# Designing a minibinder for a Leeuwenhoekiella phospholipase/carboxylesterase/thioesterase domain-containing protein

Target sequence: MMREEKTVSYTTTNTYQTLNTFTLKTEVIWMVCHGLGHLTKYFLNHFEKIDSEKHYIIAPQAPSKYYQDKRYKYVGASWLTRENTDIEIENVLNYLDQVYTSEIQPKLNSHIKFCVMGFSQGVSVASRWISRRAISCDFFIVHSGSIPEDIDKDTFKKTKGFLTYGKEDALLNNSRLKQQTSLAKELFDERLNILPFEGKHIVNEEILAEISKKL

Starting binder: NDDEMQMLVMALFSAVLESAFEGDSREELIKEMKKLVDEHGFDYEENLDEFEDILEVHEENLEEFKELFN

Predicted structure:
Amino acid sequence: MMREEKTVSYTTTNTYQTLNTFTLKTEVIWMVCHGLGHLTKYFLNHFEKIDSEKHYIIAPQAPSKYYQDKRYKYVGASWLTRENTDIEIENVLNYLDQVYTSEIQPKLNSHIKFCVMGFSQGVSVASRWISRRAISCDFFIVHSGSIPEDIDKDTFKKTKGFLTYGKEDALLNNSRLKQQTSLAKELFDERLNILPFEGKHIVNEEILAEISKKL
Amino acid sequence: NDDEMQMLVMALFSAVLESAFEGDSREELIKEMKKLVDEHGFDYEENLDEFEDILEVHEENLEEFKELFN
């Protein structure tokens, strides 16, 4: 008995959500990649303390949805699993390209800055997207997640980095924080801002609001 | 409301992840979950069956996530 896994390409549609209204007063556009088990419409709640007049926020939806309870009431999403990781990375990057080219890129100009942000699993997703697509972004917010070591460091040479994490975050132990801090210094050099906070593996809405004032 | 419950479900997964990485006992995890539930305006004991269902599913997902994270 022989089994074979084969591939086929097809067209699919995915959603994304926006927070605030894009106007002549908009100064920053954000693309924010949520963490494992999140959904865009609830993830965006963490950004409500950010000045809604200056900031226009785009949340791409992770494609793999699953139920988080036995009664099928709550849904979460994942960007990747251990299954077909290379294929799914490319699918995610292609999807992010479409969100960027349709919603973000036409709105960017010399007066509007581009901020990319990731939380947890979303950090590696955003990092790979910036690196493999050579995205020009003014800011990259690394929130409680890990930048892959195999990214193209040159793609970040003009980007201002924010490394933020909970001091009690068990997923970011001392060894991992040391490795990630070293990598962030290579990527951003003097453009790195390190912002630890009191807390665990959570989205810190206050730190996000604080960072938004520096953009 | 449903919006606040979804926010809580997201936060509970983070708590399950942290418990696994810290090597917490189940008692310690439940204590942290009760704290999160209260902070989000819900009562753990009044919704015991629902939170137990959420925990079980999160624990299943945790096993896969730990392999990827390491």

Nothing here was tested at the bench: all structures and effects on binding are computed predictions.

## Mutant 1

True or false: Q6->E, E32->D and L68->K would cost the binder some of its binding.

Result: True, binding is predicted to fall. In helix 1, E6 still lies against target Y42 and Y74, but now carries a charge. In helix 2, the shorter D32 loses the salt bridge to target K200, and in helix 3, K68 gives up leucine's contact with target T81. Any of these could be responsible. The starting binder remains the working design, the best so far.

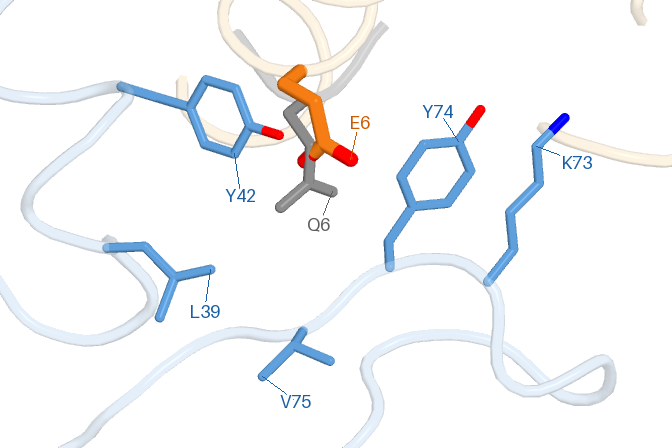
Q6->E beside target Y42 and Y74, with the old side chain gray, the new one orange and target residues blue. These views use one predicted model apiece and draw its polar contacts as dashes; some don't hold up in repeat predictions, and the text doesn't count them.

## Mutant 2

Do E67->D and L68->E, in helix 3, leave binding unchanged?

Result: Yes, predicted binding is about the same. D67 no longer reaches target R82 for a salt bridge, while E68 trades target T81 for a hydrogen bond to target Q121. Loss and gain may cancel, and neither mutation is kept.

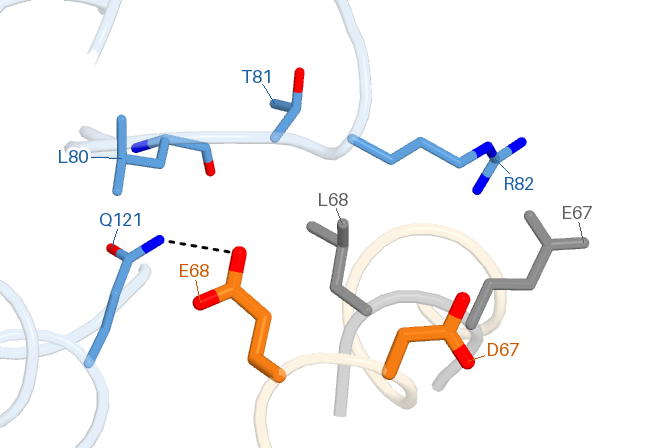
E67->D and L68->E near target T81, R82 and Q121.

## Mutant 3

Would the binder bind better or worse after D53->G, N61->Q and F69->Y, all in helix 3?

Result: Neither, it should be similar. G53 forfeits the salt bridge to target R71, and Q61 only grazes target Y66, as asparagine did. Y69 stays against target L171 and adds a backbone hydrogen bond to target Q121. New bonds from the binder's C-terminus may offset the lost bridge. The working design stands.

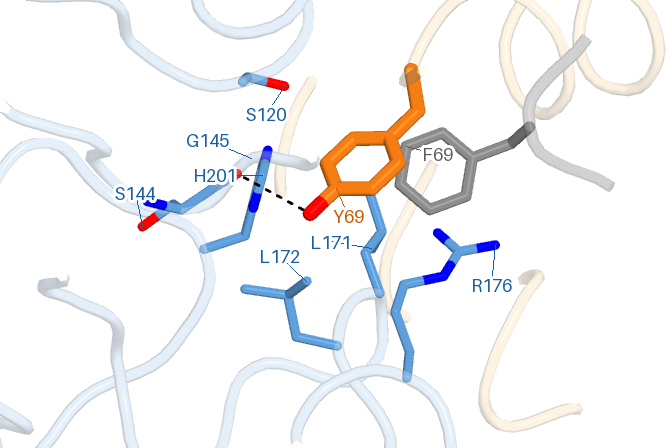
F69->Y near target L171 and H201, with the old binder overlaid on the new pose.

## Mutant 4

Is the effect of Q6->V and F65->T on affinity positive, negative, or null?

Result: Null, in the model. V6 still meets target Y42 and Y74, and T65 in helix 3 still meets target L36. Smaller side chains appear able to serve at both sites, but neither is adopted.

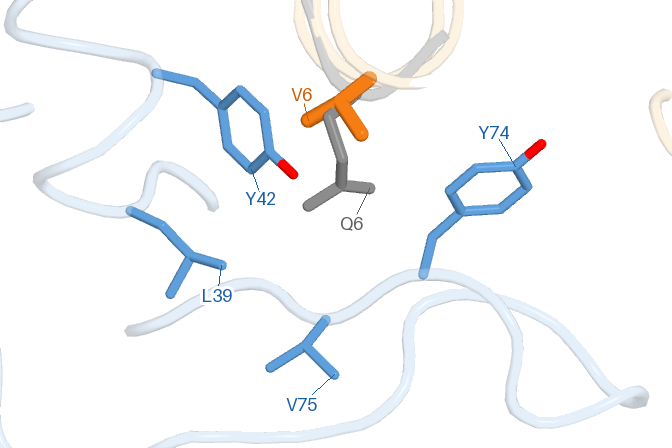
Q6->V beside target Y42 and Y74.

## Mutant 5

True or false: L17->N and D53->Q would weaken binding.

Result: True, the model expects weaker binding. L17 in helix 1 makes a hydrophobic contact with target L171, which the polar asparagine nearly abandons. Q53 remains against target K70 but loses the bridge to R71. Mutant 3 tolerated losing that bridge, so L17->N is the likelier cause, though it is not tested alone. Both are discarded.

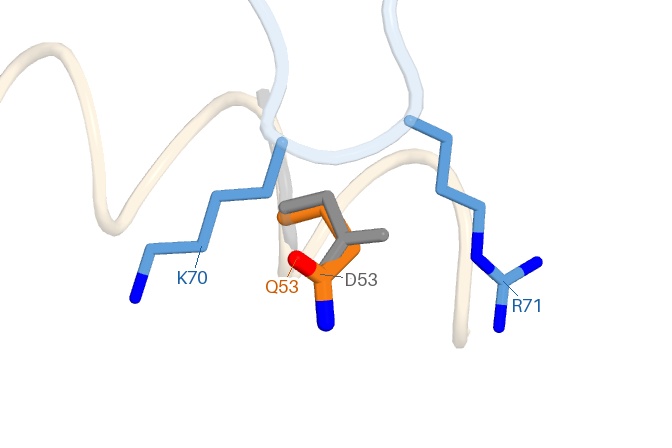
D53->Q near target K70 and R71.

## Mutant 6

Do Q6->H and R26->S leave binding unchanged?

Result: Yes, computed binding hardly moves. H6 keeps its contacts with target Y42 and Y74 and adds a hydrogen bond to Y42. Position 26, in helix 2, has no lasting contact before or after. The extra bond brings no evident benefit, and the working design stays.

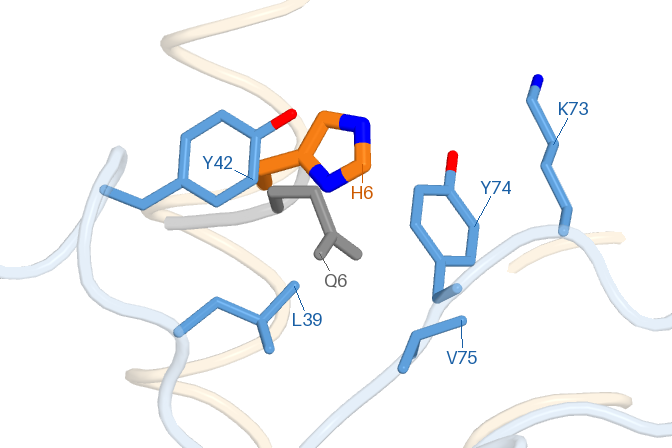
Q6->H beside target Y42 and Y74.

## Mutant 7

Would the binder bind better or worse after V9->S and E50->R?

Result: Neither, the prediction is similar. S9 in helix 1 exchanges packing against target Q68 and Y74 for a hydrogen bond to Q68. R50 in helix 3 keeps the hydrogen bond to target Y74 but turns a salt bridge with target K73 into a meeting of like charges. Binder D2 now pairs with K73, perhaps compensating. Neither mutation goes forward.

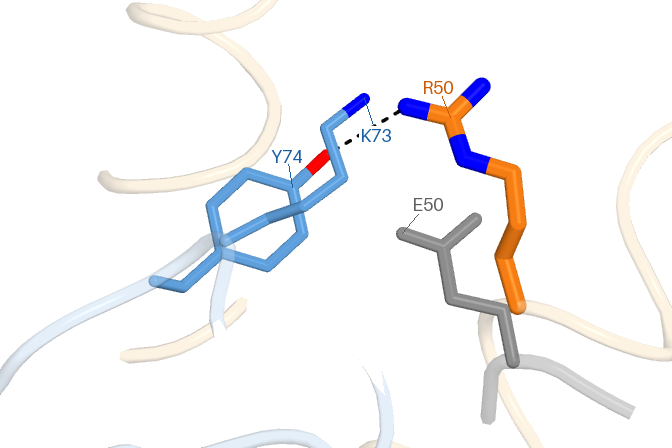
E50->R near target K73 and Y74.

## Mutant 8

Is the effect of E50->Q and F69->E on affinity positive, negative, or null?

Result: Null, as predicted affinity holds. Q50 retains the hydrogen bond to target Y74 without the K73 bridge, again suggesting that the bridge is dispensable. E69 still touches target L171 and gains hydrogen bonds to target S120 and R176, so a polar side chain seems acceptable here. The starting binder remains the working design.

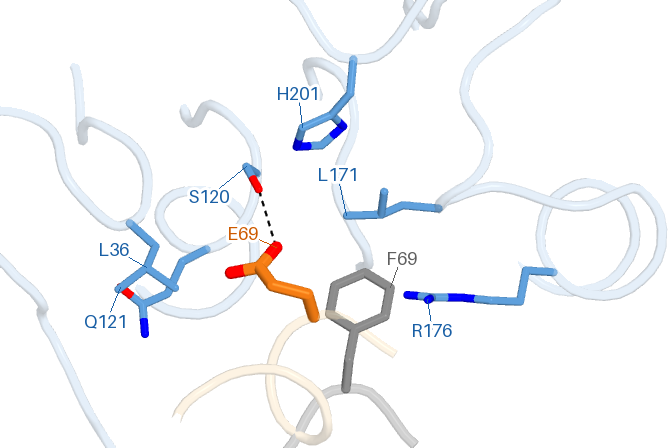
F69->E among target S120, L171 and R176.

## Mutant 9

True or false: Q6->H and E22->L would cost the binder some binding.

Result: False; it gains predicted binding. H6 again hydrogen-bonds to target Y42. L22 in helix 1 rests against target A170 as glutamate did, but a nonpolar side chain plausibly suits that alanine better and removes a negative charge near target E168 and D169. Since Q6->H brought no gain in mutant 6, E22->L is the likelier contributor, although the two may cooperate. This becomes the working design.

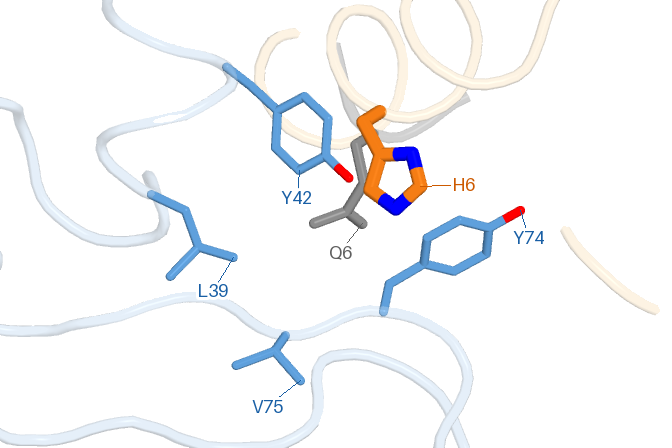
Q6->H with target L39, Y42 and Y74.

## Mutant 10

Do D2->E and F13->S, in helix 1, leave binding unchanged?

Result: No, predicted binding goes up. Position 2 merely shifts from brushing target Y42 to brushing K73. S13 gives up the ring's contact with target L36 and hydrogen-bonds to target Q68. Meanwhile, binder V9, M10 and L17 gain contacts with target Q68, F43 and L36, respectively, so removing bulk may let the helix settle better. Both mutations join the working design.

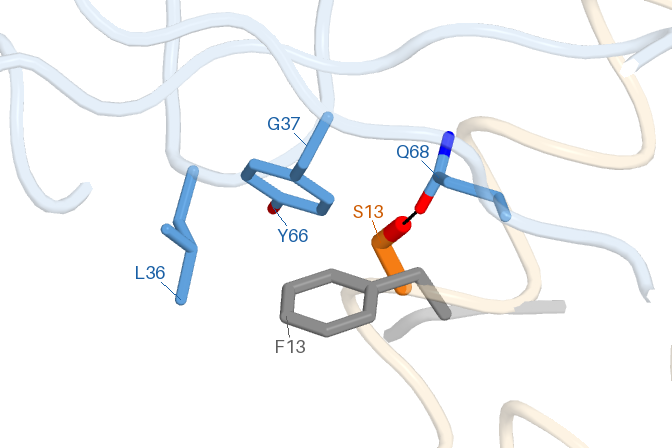
F13->S near target L36, G37 and Q68.

## Mutant 11

Would the binder bind better or worse after S14->D and H58->M?

Result: Better, according to the model. In helix 1, S14 hydrogen-bonds to the backbone of target H201; D14 instead bonds to target H38 and nestles against F119 and H201. In helix 3, the flexible M58 makes firm contact with target Q68, which histidine was only skimming. Binder S13 also switches its hydrogen bond from Q68 to the backbone of target L36. Either mutation could explain the gain, and both are kept.

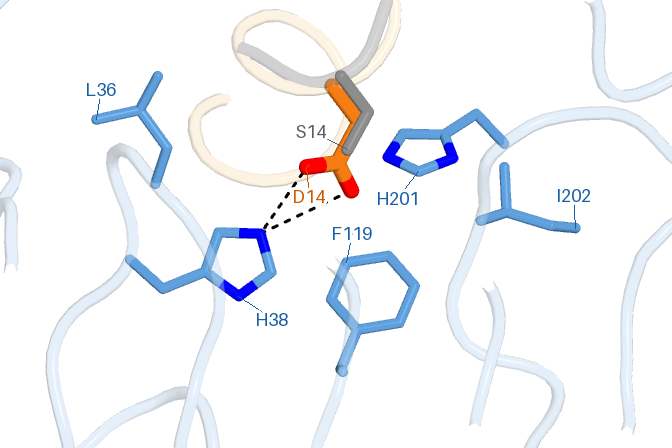
S14->D among target H38, F119 and H201.

## Mutant 12

Is the effect of D14->Y and L22->Y on affinity positive, negative, or null?

Result: Negative, with a large predicted drop. Y14 crowds in among target H38, F119 and H201, bonding to the backbone of L36 instead of to H38. Y22 stays on target A170 and bonds to the backbone of E168. Despite these new bonds, binder M10 loses target Y42 and F43, and V9 loses Q68. The added bulk probably displaces helix 1, though either tyrosine could be responsible. Both are discarded.

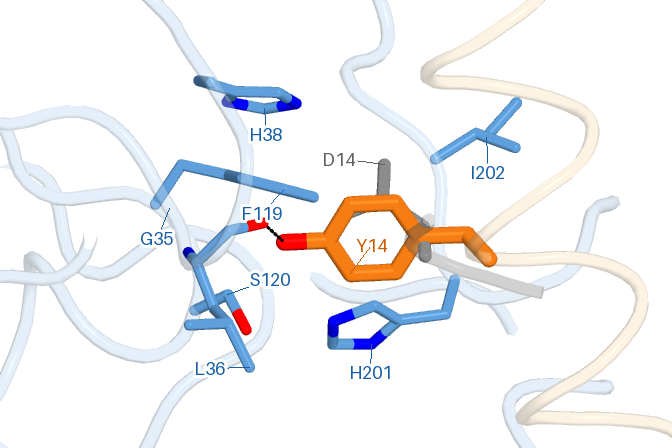
D14->Y among target L36, H38, F119 and H201.

## Mutant 13

True or false: D3->E and D14->G would reduce binding.

Result: False; binding is expected to be retained. G14 loses the contacts with target H38 and F119 and hardly reaches H201. The longer E3, early in helix 1, meets target Y42 and hydrogen-bonds to N45, although it approaches the like-charged E48. Either E3 compensates or D14 matters less than its contacts suggest. Mutant 11 remains the working design.

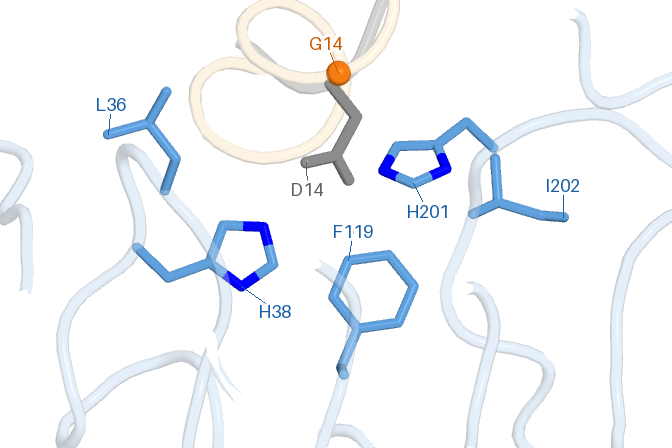
D14->G near target H38, F119 and H201.

## Mutant 14

Do F21->Y and L22->M, in helix 1, leave binding unchanged?

Result: Yes, essentially unchanged in the prediction. Y21 preserves the ring's contacts with target A170 and L171 and adds a hydrogen bond to N173, while M22 covers A170 as leucine did. Binder L17 slips off target L171. These conservative swaps seem tolerated, but are not kept.

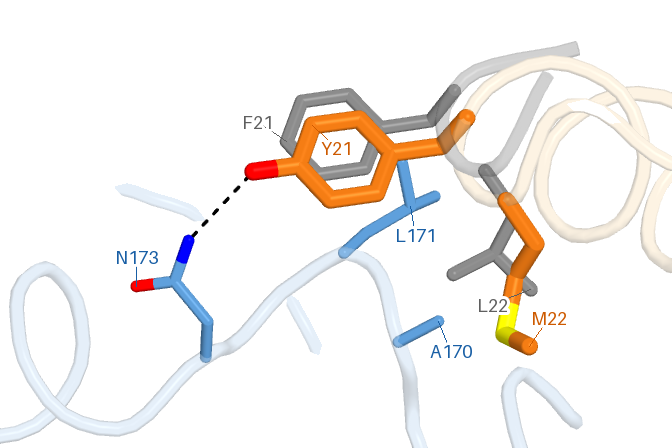
F21->Y and L22->M near target A170, L171 and N173.

## Mutant 15

Would the binder bind better or worse after D3->V, V9->I and D49->E?

Result: Better, the model predicts. V3 sheds a charge and, like aspartate, only grazes target Y42 and N45. I9 offers slightly more hydrophobic surface to target Q68 and Y74. In helix 3, E49 forms a salt bridge with target R71, apparently beyond aspartate's reach. Binder S13 returns to target Q68 and also touches G37. The three mutations cannot be credited separately, and all are kept.

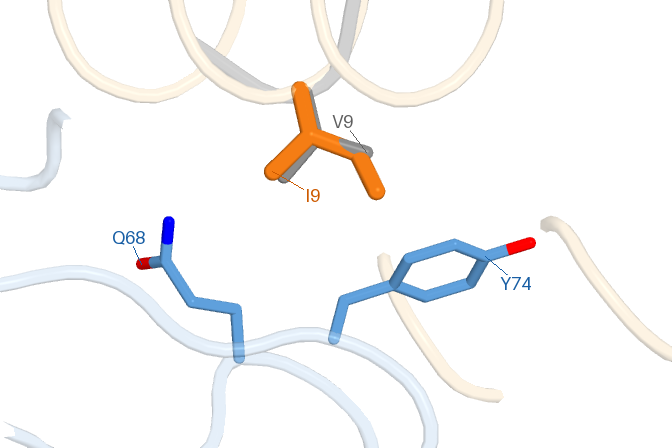
V9->I beside target Q68 and Y74.

## The final design

Mutant 15 is the best overall, with far stronger predicted binding than the start. It carries D2->E, D3->V, Q6->H, V9->I, F13->S, S14->D, E22->L, D49->E and H58->M.

Final binder: NEVEMHMLIMALSDAVLESAFLGDSREELIKEMKKLVDEHGFDYEENLEEFEDILEVMEENLEEFKELFN

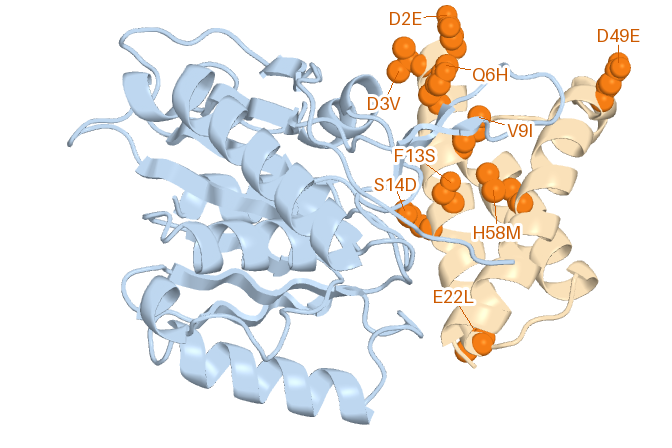
The final complex, with the target pale blue, the binder pale orange and the side chains that differ from the start as orange spheres.

## What this target wants

The predictions favor a closely fitting helix 1. Binder M5, H6, M7, I9 and M10 offer largely nonpolar surface to the target's aromatic Y42, F43 and Y74. Positions 13 and 14 suit small side chains, with serine bonding to target Q68 and aspartate to H38, though glycine is tolerated at 14. Hydrophobic L17, F21 and L22 cover target A170 and L171.

Helix 3 supplies V57 and M58 against target Q68, and acidic E49, E50, D53 and E60 for target K70, R71 and K73. The bridges from 50 and 53 appear individually expendable, and positions 65 and 69 accept polar replacements.

Because mutations came in groups, the cautions are tentative. The predictions argue most strongly against tyrosines at 14 and 22 together. They also disfavor a polar residue at 17, and E6 combined with K68 and a D32 too short to pair with target K200. Extra hydrogen bonds alone are no reliable route to better predicted binding.